Engineer: The target is a stress-response A/B barrel domain-containing protein from Ilumatobacter, possibly just one domain of it.

Target sequence: MFRHVVMFKWNDDVDQAHIDEFSETLTAVAASVPEVGDFRHGPDLQISDGNYDYVIVGEYASVDDYAVYRDHPDHKALIEKYLAGSISARAAVQYDAG

Starting nanobody, numbered sequentially along the chain: EVQLVESGGGLVQAGGFLRLSCELRGSTKRLRAMAWFRQAPGKEREFVAGMAYLTVYAEFVKGRFTISRDNAKSTVYLQMSSLKPEDTAIYFCARGRSLLSVGRVEGMDYWGRGTQVTVSS

In silico complex, binder last:
């Protein structure tokens, strides 16, 4: 099980409508790609200080399946529309979840 | 460049109600962790209510006040009911870093100028 965890911080000028549209579109894109397994994402709840603003957790049967999603035209369009120029920090980990 | 603008204060008789509003203006468009504080003459600024994912209330106002928000309008509200003369104060809107820090003045990054609430007996 290949697991990809990514998180980011939004730029200050990003509004809630942008975040909501990103979230809805991300859900739809992930659901449309058969190679994507369990896929969860959402905004930080702002309970504690120092957190990032948004997290995505994707599971894939293999690195190859992850690469199909990564290179999918709908995923690339989503990134270009909602994330390019809109985030100030990004961190990611990819690990074997068993 | 972040500005918090309170409105809705005024004079009201004991037992009455008011709705305070706080609009976020400026370079940021997201509310994040928001709080209301109040300060009576000669007293320190004290926490009233806070909101992020969850809401938190000071014990003295629990059940009488409700914090809410409208993200589309970048506005947070404080609905105040069963008002008492002890509630007389300047009410301040503030934006903080997290829900766990909104209960403290030091946890706030931005403050409004405040709106006066006066409750007559």
């Amino acid at each position: 099980m290949f697991r990809h965890v990514v998180m980011f911080k939004w730029n200050d000028d990003v509004d809630q409508a942008h975040i909501d549209e990103f979230s809805e579109t991300l859900t739809a894109v992930a659901a449309s790609v058969p190679e994507v397994g369990d896929f969860r994402h959402g905004p930080d709840l702002q309970i504690s200080d120092g957190n990032y603003d948004y997290v995505i957790v994707g599971e894939y049967a293999s690195v190859d399946d992850y690469a199909v999603y990564r290179d999918h035209p709908d995923h690339k369009a989503l990134i270009e529309k909602y994330l390019a120029g809109s985030i100030s920090a990004r961190a990611a980990v990819q690990y074997d979840a068993g | 460049e972040v500005q918090l603008v309170e409105s809705g204060g005024g004079l009201v008789q004991a037992g009455g109600f008011l709705r305070l509003s706080c609009e976020l203006r400026g370079s940021t468009k997201r509310l994040r962790a928001m709080a209301w504080f109040r300060q009576a003459p000669g007293k320190e600024r004290e926490f009233v209510a806070g909101m992020a994912y969850l809401t938190v209330y000071a014990e003295f106002v629990k059940g009488r006040f409700t914090i809410s928000r409208d993200n589309a309008k970048s506005t947070v509200y404080l609905q105040m009911s069963s008002l008492k003369p002890e509630d007389t104060a300047i009410y301040f809107c503030a934006r903080g870093r997290s829900l766990l820090s909104v209960g403290r003045v030091e946890g706030m990054d931005y403050w409004g100028r405040g709106t006066q609430v006066t409750v007559s007996s």

Analyst: The structures and binding effects are all computed, not measured, and may be mistaken.

Engineer: Take R30E first. The binder's R30, in CDR1, hydrogen-bonds to the backbone of target N11 and V14 and rests against D15.

Analyst: That is a large predicted loss, with no reliable placement of the binder. Glutamate cannot donate hydrogen bonds as arginine does, and its negative charge probably suits this aspartate-rich loop poorly.

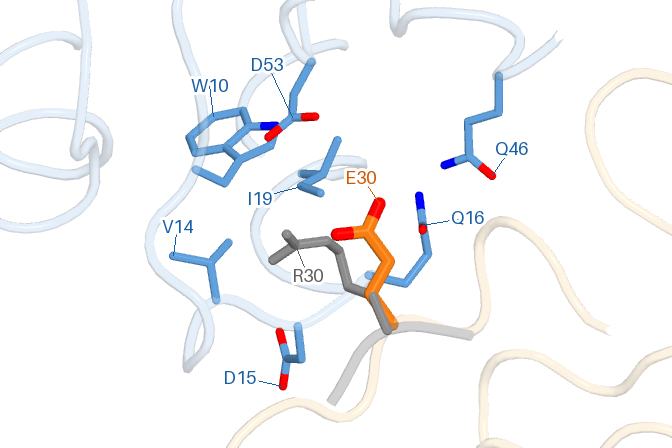
R30E is laid onto the earlier pose, with the old side chain gray, the new one orange, and target residues including W10, V14, D15 and D53 blue. Here and below, any dashes link polar atoms that lie close in one sampled model; the text goes by what most predictions agree on, which may be fewer bonds.

Engineer: What about R30G, at that same arginine?

Analyst: It is far inferior by the score, and again no dependable pose emerges. Glycine adds no negative charge, so losing the arginine's reach and hydrogen bonds seems damaging enough by itself.

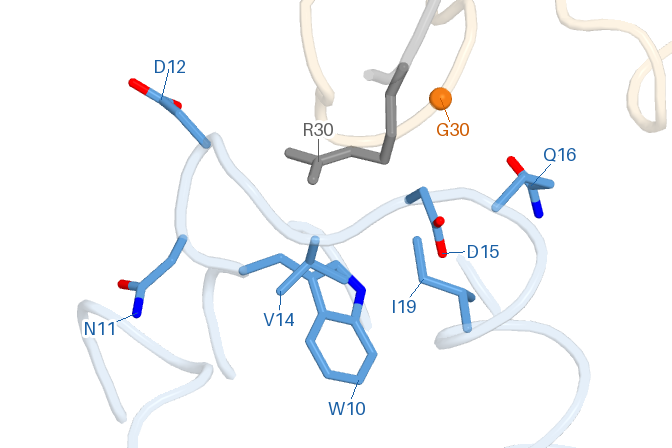
R30G is shown with target N11, D12, V14 and D15.

Engineer: In CDR3, S98 lies against target S48 and D49, hydrogen-bonding to D49 and the backbone of I47. How does S98G fare?

Analyst: It gives a predicted gain and becomes the working design. G98 makes a backbone hydrogen bond to target D49. The serine's bonds appear dispensable, and less bulk may let the loop settle more comfortably.

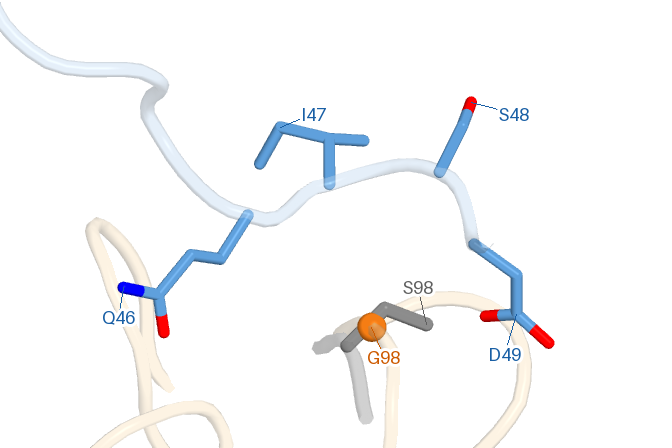
S98G is shown with target Q46, I47, S48 and D49.

Engineer: And L100R? This CDR3 leucine touches target I47, and their backbones share a hydrogen bond.

Analyst: The predicted loss is large, and the complex has no convincing arrangement. In this design, a charged side chain may be a poor substitute for leucine beside the hydrophobic I47.

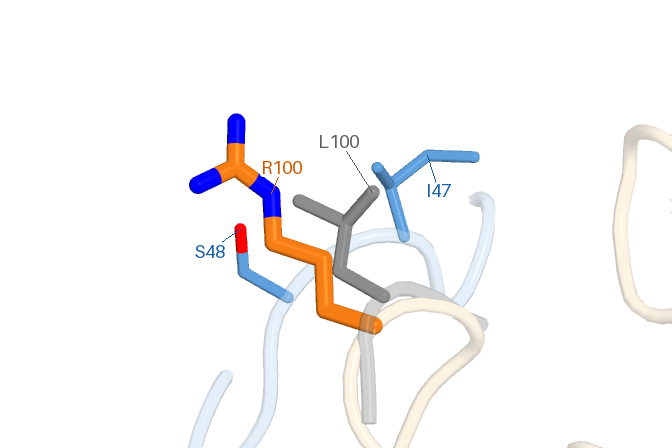
L100R is shown with target I47 and S48.

Engineer: R32 in CDR1 contacts target Q46 and forms a salt bridge with target D53. What does R32K do?

Analyst: The variant is about level by the score, so it is not kept. Lysine still meets Q46 but lacks the salt bridge, suggesting that this ion pair contributes little.

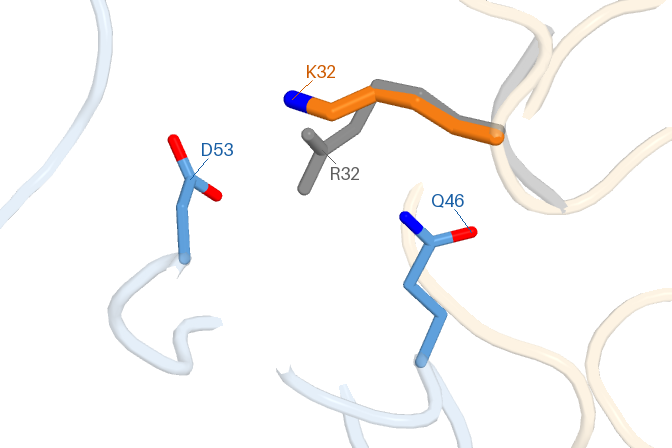
R32K is shown with target Q46 and D53.

Engineer: Next is T28I in CDR1. The threonine sits against target D12 and hydrogen-bonds to its backbone.

Analyst: This one is superior by the score and joins S98G in the working design. I28 keeps the contact without the hydrogen bond. Next door, the binder's K29 now bonds backbone to backbone with target D12 and lies against D13 and D15. The benefit may come from reseating that stretch of loop.

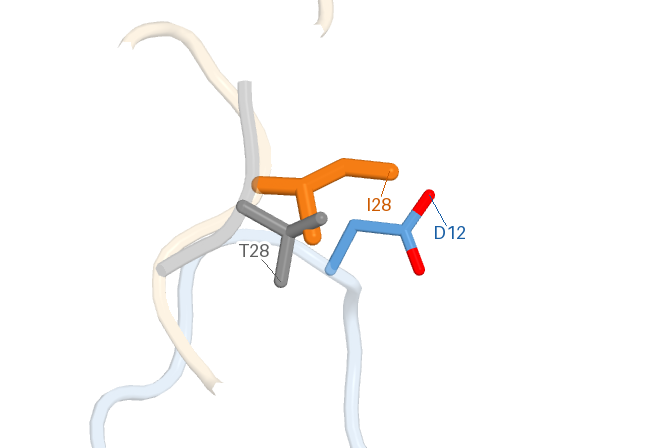
T28I is shown with target D12.

Engineer: How does L100R look in this working design? The leucine still has its side-chain contact and backbone bond with target I47.

Analyst: It is a predicted loss, though milder than before. R100 preserves both interactions, so the contacts do not explain the drop.

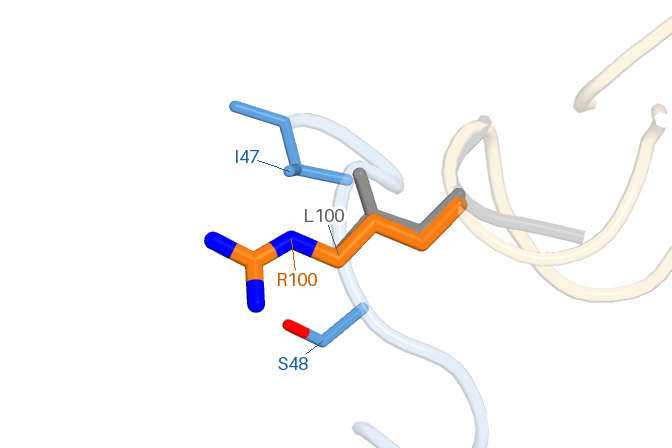
L100R is shown beside target I47 and S48.

Engineer: Consider I28V, R30Y and Y53Q together. I28 touches target D12, and Y53 in CDR2 touches target L45. R30 retains its bonds to the target backbone, meets W10 and D15, and now forms a salt bridge with target D53.

Analyst: The combination is far inferior by the score and yields no trustworthy pose. Losing R30 is a plausible cause, given the earlier replacements there, but the three effects cannot be separated.

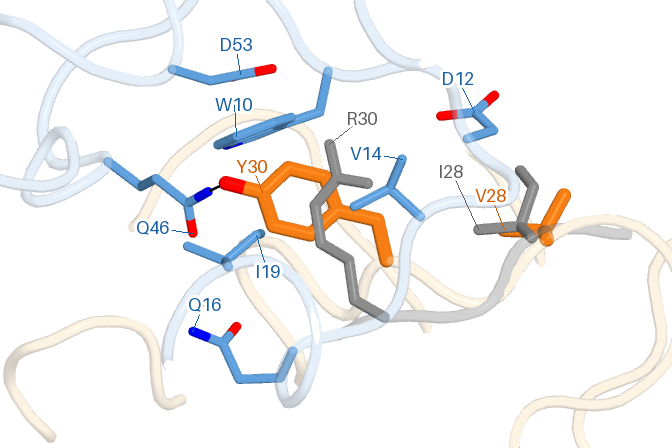
R30Y and I28V are shown with target W10, D12, V14 and D53.

Engineer: What of R32I, R97K and S101R? R32 engages target Q46 and D53. In CDR3, R97 lies against target D49 and forms a salt bridge with it, while S101 hydrogen-bonds to that same aspartate.

Analyst: They bring a large predicted loss, leaving the binder's position uncertain. Changing two partners of D49 at once could disrupt that site, although R32I may also contribute.

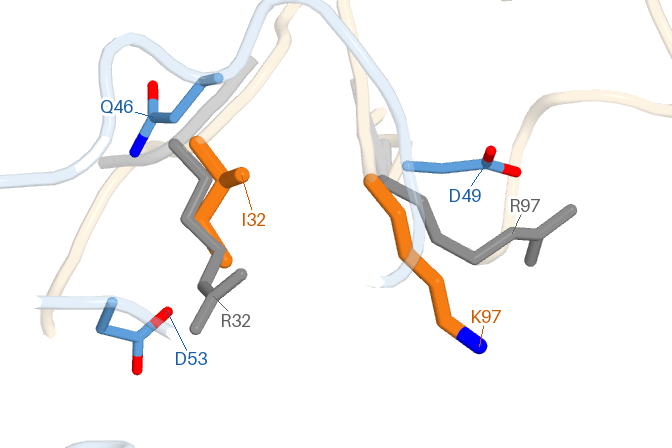
R97K and R32I are shown with target Q46, D49 and D53.

Engineer: S27 in CDR1 only grazes target D12 and D13. Does S27H matter?

Analyst: The prediction is essentially unchanged, and serine stays. Histidine makes equally faint contact, as might be expected at the rim of an interface.

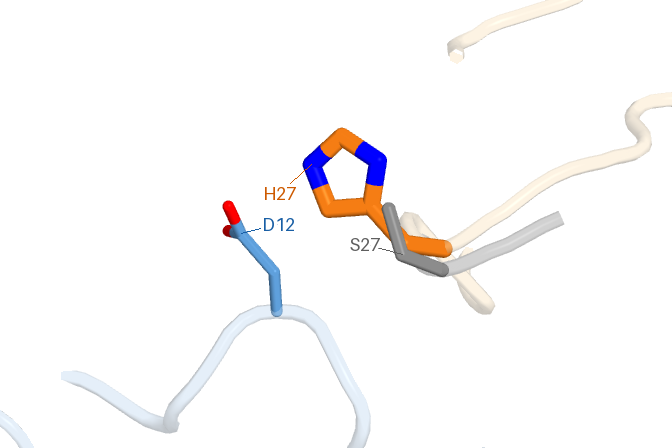
S27H is shown with target D12.

Engineer: Now G98N, where the glycine's backbone hydrogen-bonds to target D49.

Analyst: By the score it is much inferior, with no credible bound pose. Asparagine may be too bulky so close to the target loop, or may disfavor a backbone shape that smaller residues allow.

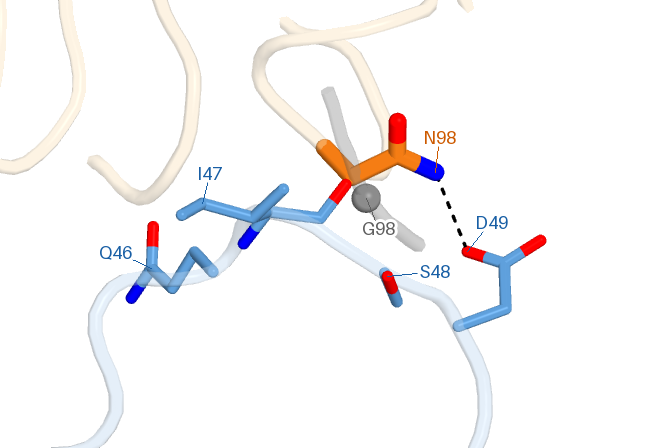
G98N is shown with target Q46, I47, S48 and D49.

Engineer: And K29F? This CDR1 lysine has the backbone bond to target D12 and rests on D13 and D15.

Analyst: A predicted loss follows. Phenylalanine still touches D13 and D15, but the bond to D12 disappears. An uncharged ring probably complements these aspartates less well than a flexible, positive lysine.

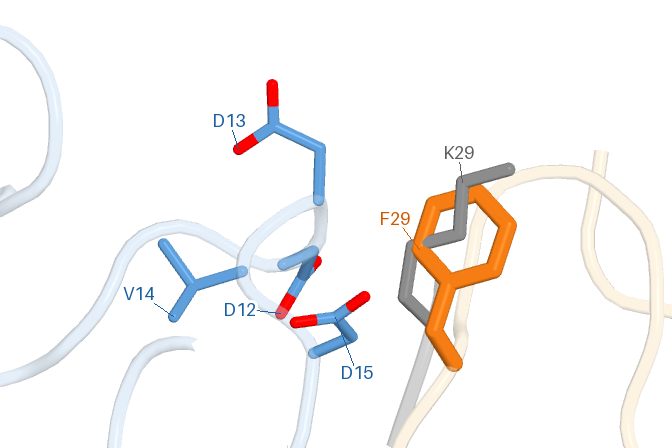
K29F is shown with target D12, D13, V14 and D15.

Engineer: Take R30L with A52D and Y53H. R30 reaches target W10, N11, V14, D15 and D53. In CDR2, A52 touches target Q46 and Y53 touches L45.

Analyst: The variant is far inferior by the score and cannot be placed reliably. Leucine offers none of arginine's polar interactions, and A52D adds negative charge near an acidic surface. Either could matter, as could Y53H.

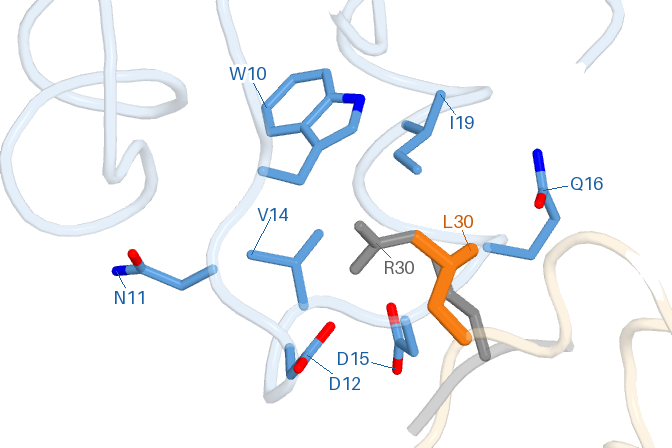
R30L is shown with target W10, N11, V14 and D15.

Engineer: How about R32S, A33V and G98A? R32 contacts target Q46 and pairs with D53. The backbone of A33, in CDR1, hydrogen-bonds to target Q46, and that of G98 to target D49.

Analyst: Together they give a predicted gain, and all enter the working design. S32 hydrogen-bonds to target Q46, V33 packs against it, and A98 fits against target S48 and D49. Some binder contacts disappear, including R30 with target W10, A52 with Q46 and S101 with D49. A closer fit of compact side chains may outweigh those losses, but no single replacement can take the credit.

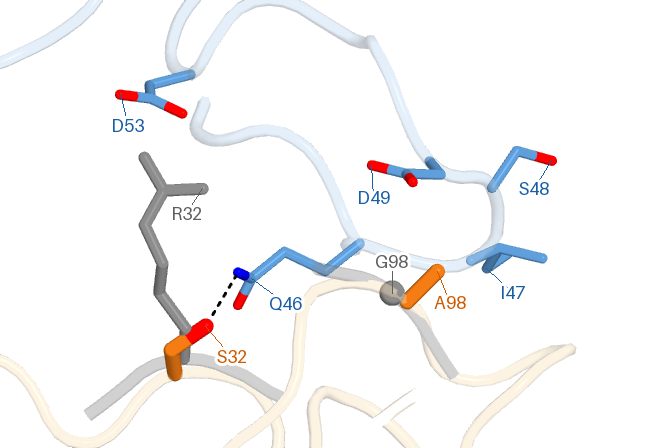
G98A and R32S are shown with target Q46, S48, D49 and D53.

Engineer: Next come S27H, L100R and G103D together. S27 skims target D12 and D13, L100 holds target I47 through backbone and side chain, and G103 in CDR3 has no lasting target contact.

Analyst: They are roughly even with the working design by the score, and are not adopted. H27 rests on target D12, R100 keeps both interactions with I47, and D103 finds no steady partner. The cost of L100R thus seems to depend on context; either the revised interface or the accompanying replacements could soften it.

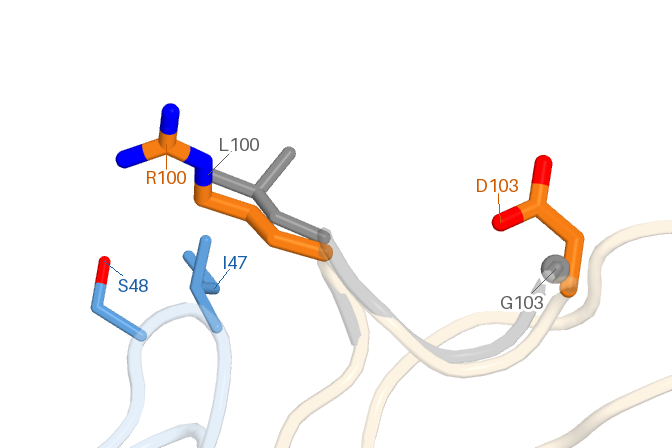
L100R and G103D are shown with target I47 and S48.

Engineer: What does G103D do alone, at that position with no steady contact?

Analyst: There is no appreciable predicted change, so glycine remains. The aspartate also stays clear of the target, which probably explains why its charge is tolerated.

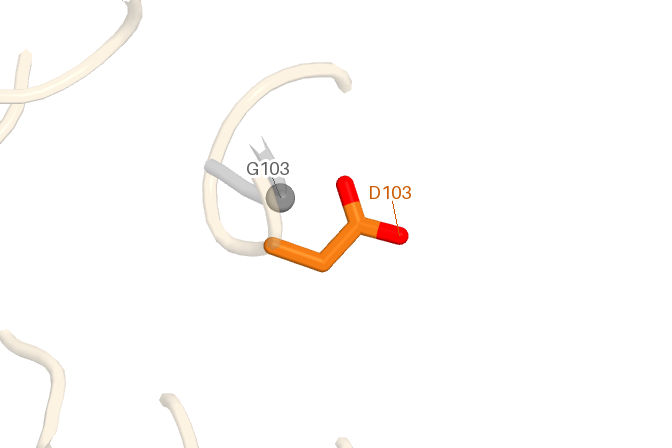
G103D is shown, with no target residue close enough to draw.

Engineer: What about K29F in the current working design? The lysine still bonds to the backbone of target D12 and touches D13 and D15.

Analyst: Here the predicted loss is large, and no well-defined pose remains. That strengthens the inference that lysine suits this acidic patch better than phenylalanine.

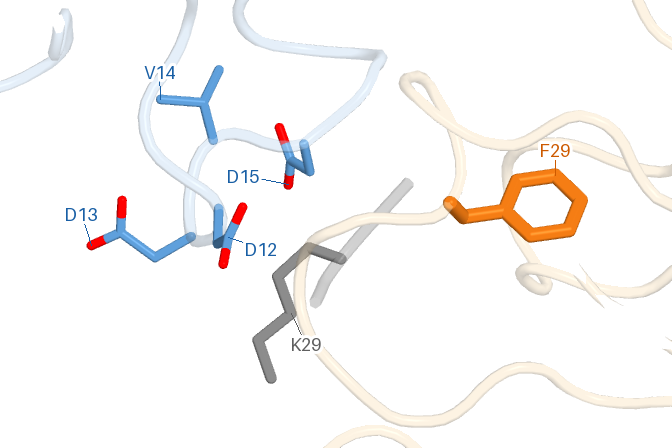
K29F is laid onto the earlier pose, with target D12, D13, V14 and D15.

Engineer: Consider S27N, I28L and A98L. S27 brushes target D12 and D13, I28 rests on D12, and A98 sits against target S48 and D49.

Analyst: That variant is greatly inferior by the score. N27 grazes D12, and both leucines keep their predecessors' partners. However, the binder's L99 and L100 lose their backbone bonds to target I47. R97 gains a backbone bond to target Q46 but stops packing against D49. A bulky L98 prying CDR3 away would fit the G98N result, though this variant does not isolate it.

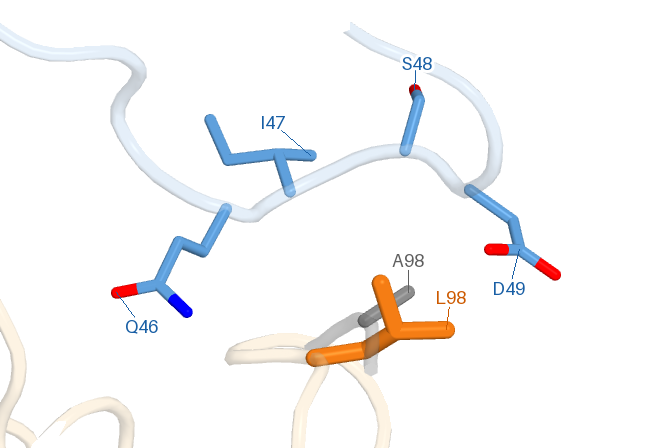
A98L is shown with target Q46, I47, S48 and D49.

Engineer: Which design is best overall?

Analyst: The working design carrying T28I, R32S, A33V and S98A, the last reached by way of glycine. It is far superior to the start by the score, with moderate confidence in its predicted interface.

Final sequence: EVQLVESGGGLVQAGGFLRLSCELRGSIKRLSVMAWFRQAPGKEREFVAGMAYLTVYAEFVKGRFTISRDNAKSTVYLQMSSLKPEDTAIYFCARGRALLSVGRVEGMDYWGRGTQVTVSS

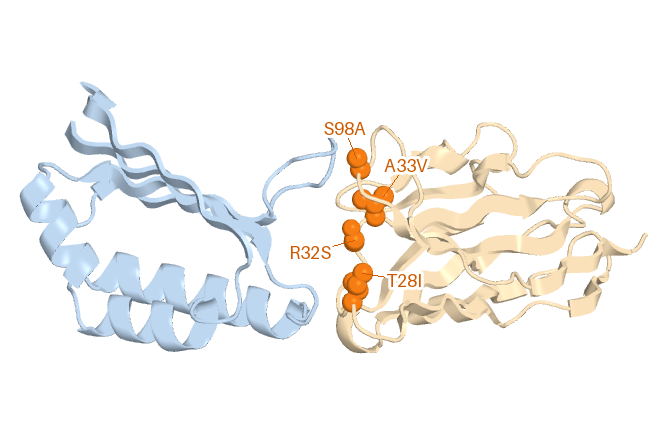
The final complex has the target in pale blue, the binder in pale orange, and side chains that differ from the start as orange spheres.

Engineer: So what does this target want from a binder?

Analyst: The predictions favor gripping two target loops. Along target N11 to D15, they favor isoleucine at binder position 28, a positive lysine at 29, and arginine at 30 to donate hydrogen bonds to the target backbone.

Along target L45 to D49, they favor a small residue at binder position 98, with the backbones of L99 and L100 bonded to the target's. Leucine is the safer choice at 100. S32 and V33 suit target Q46, though they are supported only in combination with A98. The best design also keeps R97 paired with target D49, Y53 against L45 and framework N71 against Q16, but none is tested alone.

Binder positions 27 and 103 tolerate the single replacements tried, and the salt bridge from position 32 appears optional. The predictions argue against replacing R30, putting phenylalanine at 29 or crowding position 98.